The starting design is a 77-residue helical minibinder against a YCII-related domain-containing protein from Limosilactobacillus.

Target: MYLIDIRLKGDQVTEDQLTAHRQWFSRHFEAGDFLIVGPSKSRAQSGLILARQMARKDLDQIITEDAFYPAGADYLVNEFEAKLVADQIKGDA

Starting design: NLQARLAALERRVRRERRIFARFVARFERRKANGELSDEQIAQNQATVRKMRRIIRSLWAAIDKVRKKIESGEDDDQ

Backbone model:
């Protein structure tokens, strides 16, 4: 699985970019590529995405289609193995 | 025919996404290798934005056709 920390850069964020960004992660959530999507409560202008397992090149293509890529955000990608997954995740969302 | 139109739009968005992926890969490789001037970088970035807009508008068109199919709507109504 992948944890993606998206950190917006600069003060040049337009409403059109935000709309395109929201449509982008909503489409991938509906497609089952993104399993959890949400704003960070710990870091301003940051969001977190939990993505399903896929080839890294496929994840990279998905990221390149985001309106903020590459100059408008940093994308910190951490691939990890989901050793333990609690059913309670849906209950706390 | 709404189903035929949906299939055509889906084929087109898949094609445009492939073209976009190849363009971005080539652009990023050439930029990393120092092969592009600042003006060429800016031109490639503008092309990337244009291709994203095309893909976004295709998804919007797909969503509209899907909603019409789900509602049972046809051209007579």
């Amino acid at each position: 699985m992948y944890l993606i920390d998206i950190r917006l850069k600069g003060d040049q964020v337009t409403e059109d970019q935000l709309t395109a960004h929201r449509q982008w992660f909503s489409r991938h959530f509906e497609a089952g590529d993104f399993l959890i999507v949400g704003p960070s409560k710990s870091r301003a202008q940051s969001g977190l995405i939990l993505a399903r397992q896929m080839a890294r090149k496929d994840l990279d293509q998905i990221i390149t289609e985001d309106a903020f890529y590459p100059a408008g955000a940093d994308y910190l990608v951490n691939e990890f193995e989901a050793k333990l997954v609690a059913d309670q995740i849906k209950g706390d969302a | 025919n709404l189903q035929a139109r949906l299939a055509a739009l889906e084929r087109r968005v898949r094609r445009e996404r492939r073209i976009f992926a190849r363009f971005v890969a080539r652009f990023e490789r050439r930029k990393a290798n120092g092969e592009l001037s600042d003006e060429q970088i800016a031109q490639n970035q503008a092309t990337v934005r244009k291709m994203r807009r095309i893909i976004r508008s295709l998804w919007a068109a797909i969503d509209k056709v899907r909603k019409k199919i789900e509602s049972g709507e046809d051209d007579d109504q």

All structures and binding effects described here come from computation rather than measurement.

Two binder helices meet the target. On helix 1, Arg17, Phe20, Ala21 and Val24 lie along the target helix bearing Gln61, Thr64 and Glu65, while Glu28 reaches Tyr69 in the target loop that follows. On helix 2, Arg52 hydrogen-bonds to the backbone where that loop begins, and Arg56 and Trp59 meet another target helix at Ala20, Gln23 and Arg27.

## Design 1: Arg17→Met

Arg17→Met, on binder helix 1, makes predicted binding far weaker than in the starting design. Arginine lies against target Glu65 and forms a salt bridge with it, whereas the variant cannot be placed reliably. Methionine is also long and flexible, so the missing charge is the likely cause.

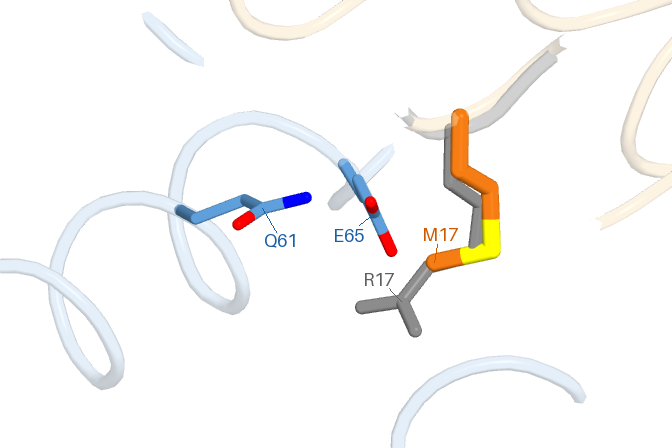
Arg17→Met overlaid on the earlier pose, with the old side chain gray, the new one orange, and target Gln61 and Glu65 blue. Only one of the repeated predictions is pictured each time, with dashes for its possible hydrogen bonds; the text counts only contacts that most of the models share.

## Design 2: Arg56→Asn

With Arg56→Asn on helix 2, predicted binding is much weaker. Arginine touches target Ala20 and hydrogen-bonds to Gln23. No dependable complex emerges with asparagine, which is probably too short to span the gap.

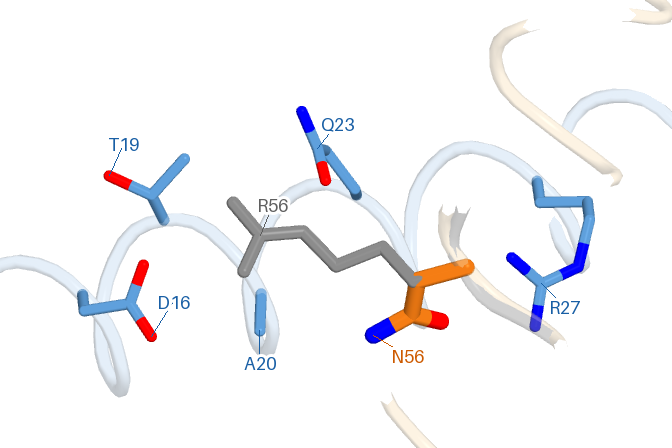
Arg56→Asn overlaid on the earlier pose, near target Ala20, Gln23 and Arg27.

## Design 3: Gln45→Leu

Gln45→Leu, on helix 2, strengthens predicted binding, and this design becomes the current lead. Glutamine has no consistent partner, but leucine rests against Pro70 in the target loop. Covering the nonpolar proline ring plausibly adds a small hydrophobic patch to the interface.

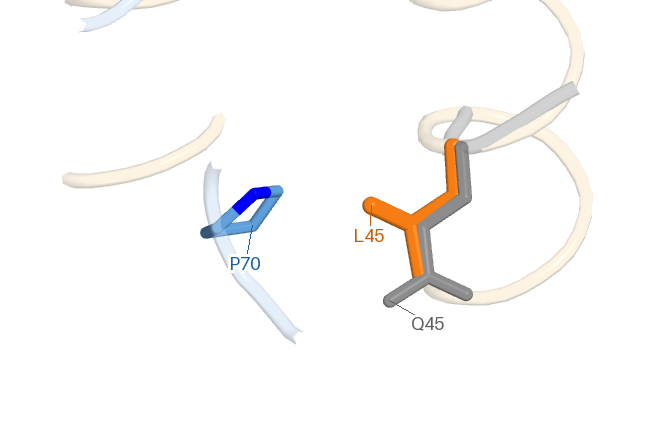
Gln45→Leu beside target Pro70.

## Design 4: Asp38→Pro

Predicted binding is essentially unchanged by Asp38→Pro, which is not carried forward. Neither residue makes lasting contact with the target. The position lies near the start of helix 2, where proline is generally easier to accommodate than in mid-helix.

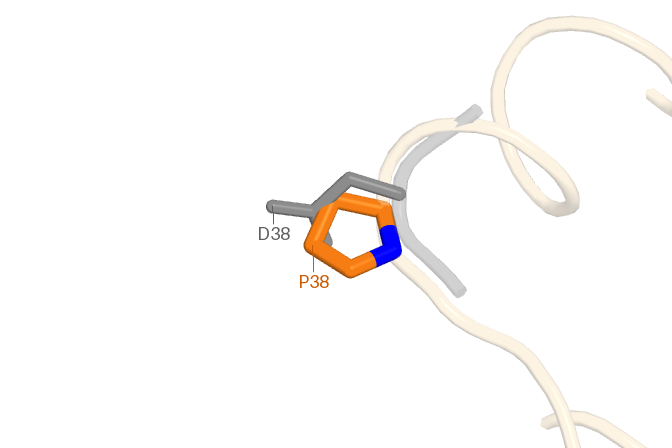
Asp38→Pro, with no target residue near enough to draw.

## Design 5: Leu45→Tyr

Leu45→Tyr leaves predicted binding far weaker than in the current lead. Leucine's contact with target Pro70 gives way to an uncertain binding arrangement. The larger, hydroxyl-bearing ring may fit poorly where a compact aliphatic group sits well.

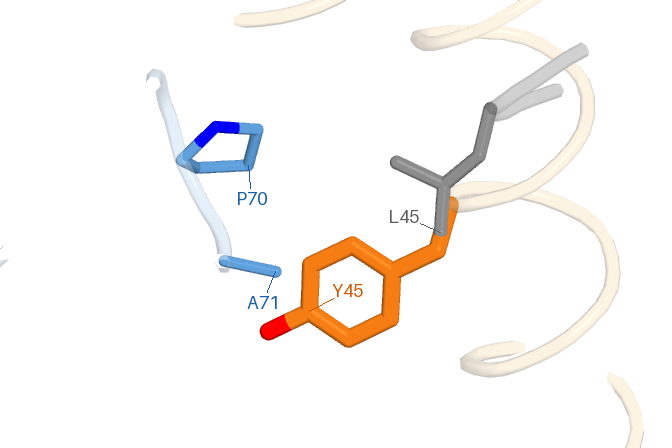
Leu45→Tyr near target Pro70 and Ala71.

## Design 6: Arg52→Phe

On helix 2, Arg52→Phe sharply weakens predicted binding. Arginine hydrogen-bonds to the backbone of target Thr64, Asp66 and Tyr69, and also leans on Asp66. Phenylalanine's ring cannot donate those bonds, which may be why the variant finds no clear placement.

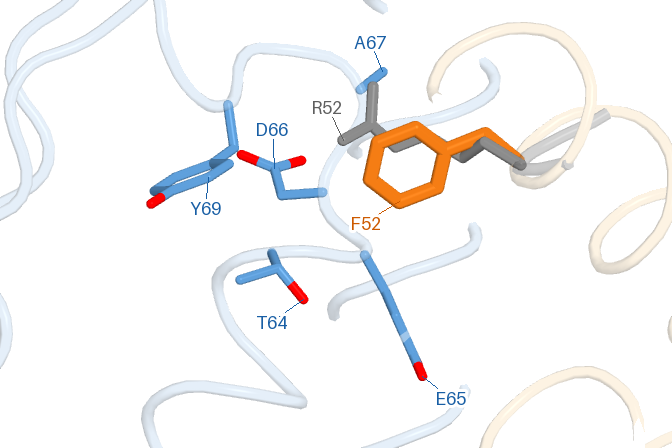
Arg52→Phe overlaid on the earlier pose, near target Thr64, Asp66 and Tyr69.

## Design 7: Arg52→Val

Arg52→Val also gives much weaker predicted binding. The model yields no trustworthy complex, and valine has neither the reach nor the donors for arginine's bonds to the target backbone. A loss with so small a residue suggests that bulk alone does not explain the phenylalanine result.

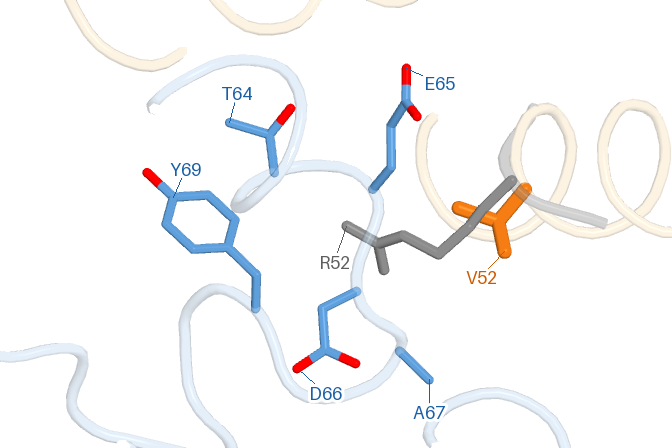
Arg52→Val overlaid on the earlier pose, facing target Thr64, Asp66 and Tyr69.

## Design 8: Val24→Glu

After Val24→Glu on helix 1, predicted binding falls steeply. Valine sits against target Thr64, while the variant's position on the target is unresolved. Glutamate probably pays a price for shedding water at a close contact suited to a small nonpolar group.

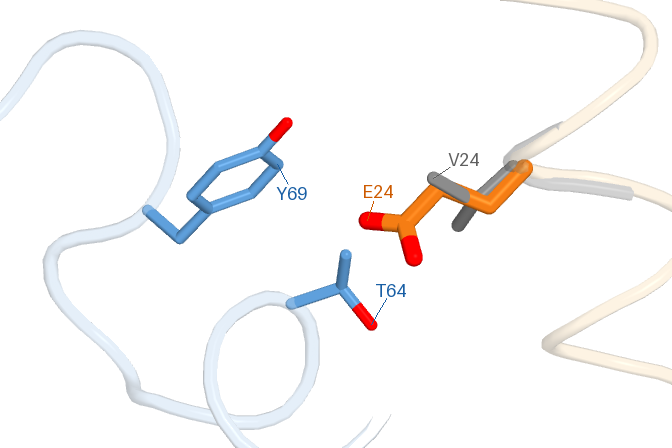
Val24→Glu overlaid on the earlier pose, beside target Thr64 and Tyr69.

## Design 9: Glu28→Arg

The charge reversal Glu28→Arg makes predicted binding far weaker. Glutamate, on helix 1, both touches target Tyr69 and hydrogen-bonds to it, plausibly accepting from the hydroxyl. Arginine is longer and a donor, so it may not reproduce that pairing, and the variant has no reliable docking position.

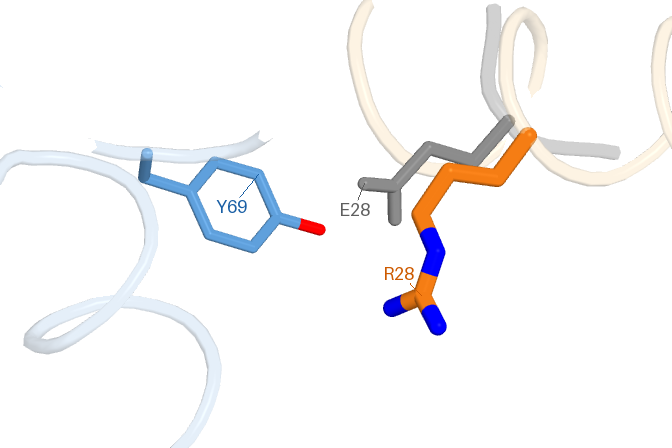
Glu28→Arg next to target Tyr69.

## Design 10: Arg56→Asn with Leu45

Arg56→Asn, now made in the current lead carrying Leu45, again greatly weakens predicted binding. Here arginine forms a salt bridge with target Asp16 in addition to meeting Ala20 and Gln23. The asparagine variant cannot be positioned with confidence, consistent with a need for reach.

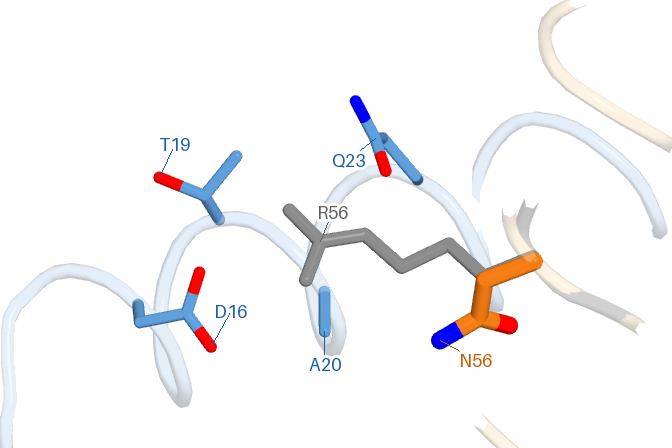
Arg56→Asn overlaid on the earlier pose, near target Asp16, Ala20 and Gln23.

## Design 11: Phe20→Ile

With Phe20→Ile on helix 1, predicted binding is far weaker. The phenyl ring lies across target Thr64 and Glu65, and the isoleucine variant has no well-defined placement. Hydrophobicity alone seems insufficient: a flat ring may fit this surface better than a β-branched side chain.

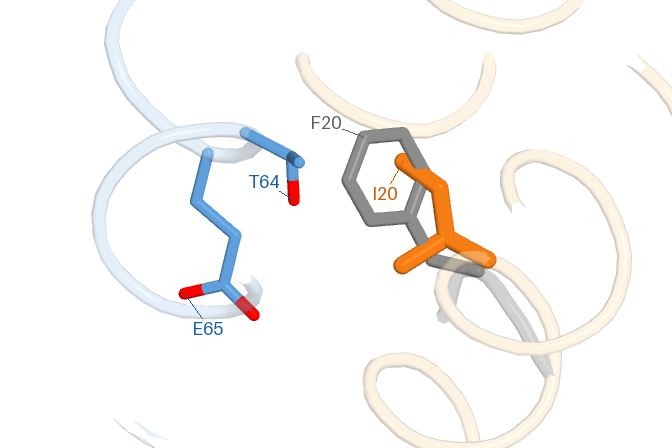
Phe20→Ile overlaid on the earlier pose, against target Thr64 and Glu65.

## Design 12: Arg52→Glu

Arg52→Glu brings a large drop in predicted binding. Arginine's bonds to the backbone of target Thr64, Asp66 and Tyr69 have no identifiable replacement, since the complex becomes uncertain. A carboxylate is probably repelled by the carbonyl oxygens and acidic side chains there.

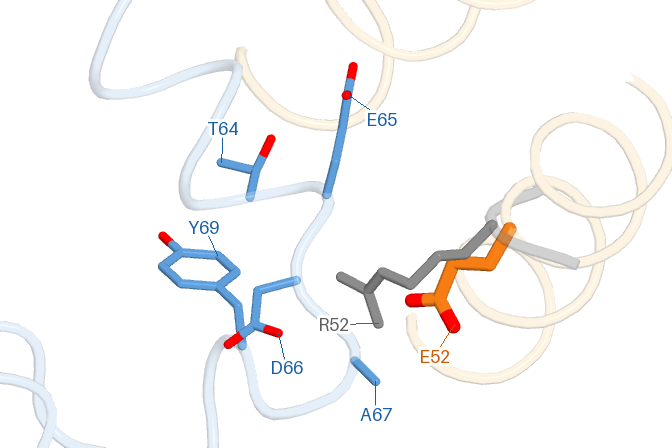
Arg52→Glu overlaid on the earlier pose, near target Thr64, Glu65, Asp66 and Tyr69.

## Design 13: Phe20→His and Arg52→Lys

Together, Phe20→His and Arg52→Lys give stronger predicted binding, and both join Leu45 in the current lead. Histidine preserves the ring contact with target Thr64 and Glu65. Lysine keeps the hydrogen bonds to the backbone of target Thr64, Asp66 and Tyr69, but rests against Glu65 instead of Asp66.

Both substitutions retain what appears to matter, a flat ring at 20 and a long cationic donor at 52. The similar contacts do not clearly explain the gain, and neither substitution can be credited alone.

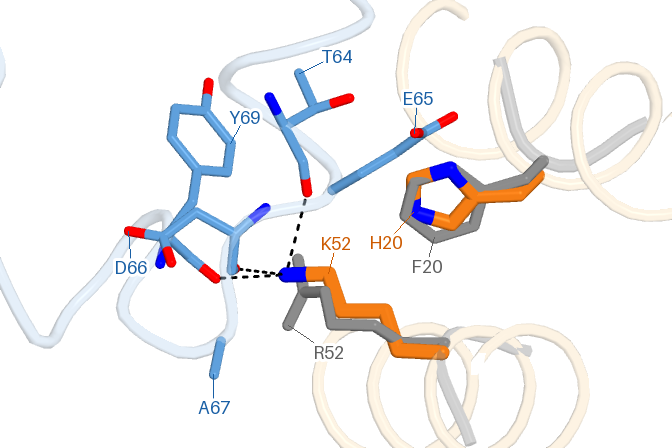
Phe20→His and Arg52→Lys with target Thr64, Glu65, Asp66 and Tyr69.

## Design 14: Arg56→Tyr

Predicted binding is stronger with Arg56→Tyr, which enters the current lead. Tyrosine gives up arginine's hydrogen bond to target Gln23 but still touches Ala20, adds contact with Ala67, and hydrogen-bonds to the backbone of Glu65 and Ala67. Its ring seems suited to the small alanines, and its hydroxyl to the backbone beside them.

Elsewhere, binder Trp59 gains contact with target Trp24 and a backbone hydrogen bond with Arg27. Binder Asp63 also comes near target Glu30, a like-charge pairing that the gains apparently outweigh.

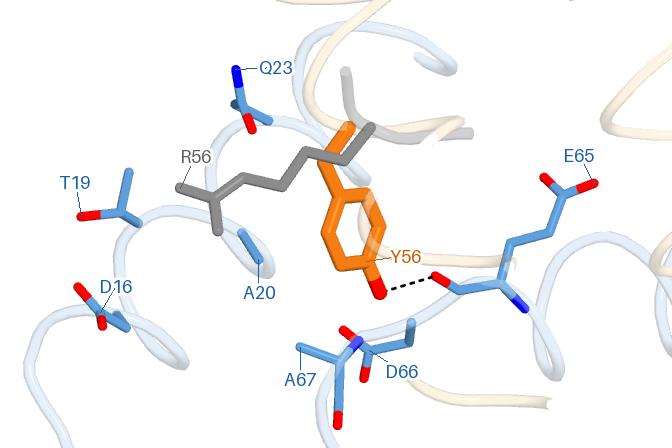
Arg56→Tyr among target Ala20, Gln23, Glu65 and Ala67.

## Design 15: Asp63→Glu

Asp63→Glu, on helix 2, leaves predicted binding about the same, so aspartate stays. Either residue puts a negative charge near target Glu30, and the extra length presumably does little to relieve any repulsion.

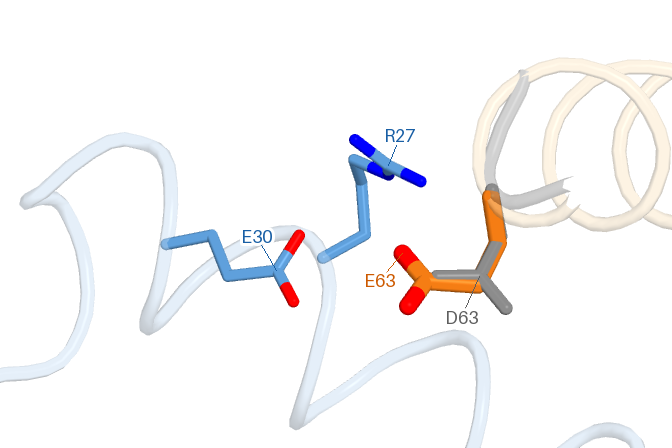
Asp63→Glu near target Arg27 and Glu30.

## Design 16: Arg66→Tyr

Further along helix 2, Arg66→Tyr makes no appreciable difference to predicted binding and is not kept. Arginine forms a salt bridge with target Glu30 but also sits near the positive target Arg27. Tyrosine engages neither consistently, so the lost attraction and lost repulsion may cancel.

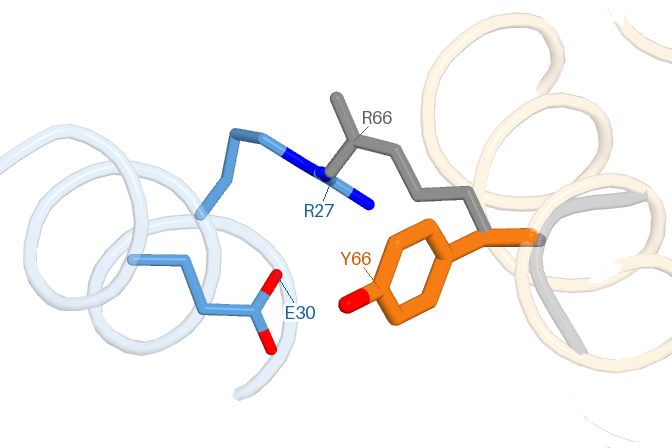
Arg66→Tyr with target Arg27 and Glu30.

## Design 17: Glu28→Leu

Glu28→Leu weakens predicted binding, and the current lead retains glutamate. Leucine still touches target Tyr69 but loses the hydrogen bond, and the salt bridge from binder Arg66 to target Glu30 also disappears. Packing alone appears not to replace the polar contact, although both losses may contribute.

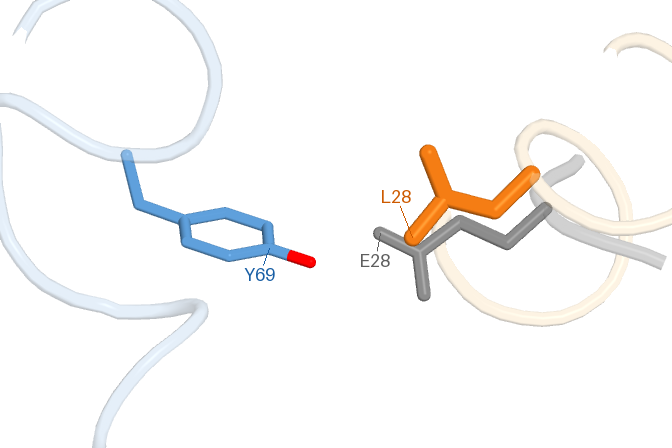
Glu28→Leu beside target Tyr69.

## The final design and what the target favors

Design 14 is the best overall, carrying Phe20→His, Gln45→Leu, Arg52→Lys and Arg56→Tyr. Its predicted binding is far stronger than the starting design's, and its interface is modelled with confidence.

Final design: NLQARLAALERRVRRERRIHARFVARFERRKANGELSDEQIAQNLATVRKMKRIIYSLWAAIDKVRKKIESGEDDDQ

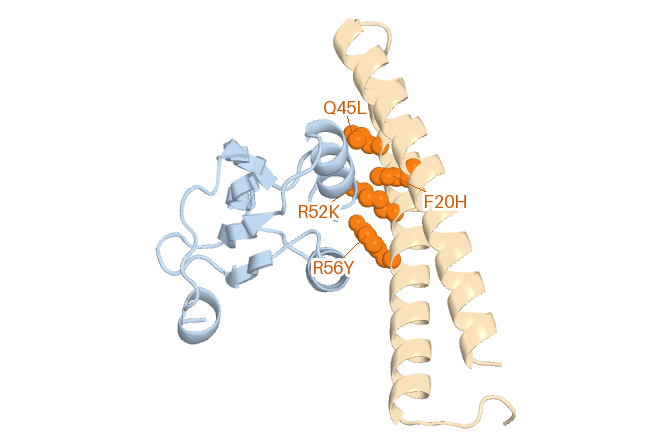
The final complex, with the target pale blue, the binder pale orange, and side chains that differ from the start as orange spheres.

The predictions favor a binder that grips the target from Thr64 to Pro70 with both helices. On binder helix 1, that means arginine at 17 for target Glu65, a flat ring at 20 over Thr64 and Glu65, a small nonpolar residue at 24 against Thr64, and a hydrogen-bonding glutamate at 28 for Tyr69.

On helix 2, they favor leucine at 45 against target Pro70, a long cationic donor at 52 for the target backbone, and tyrosine at 56 bridging Ala20 and Ala67. Binder Trp59 covers target Trp24 and Arg27, though no substitution tests its importance. Binder positions 38, 63 and 66 each tolerate the one substitution tried, without gain.

The predictions argue against removing the positive charge at 17 or 52, putting isoleucine at 20, adding an acid at 24, replacing Glu28 with arginine or leucine, enlarging 45 to tyrosine, or shortening 56 to asparagine.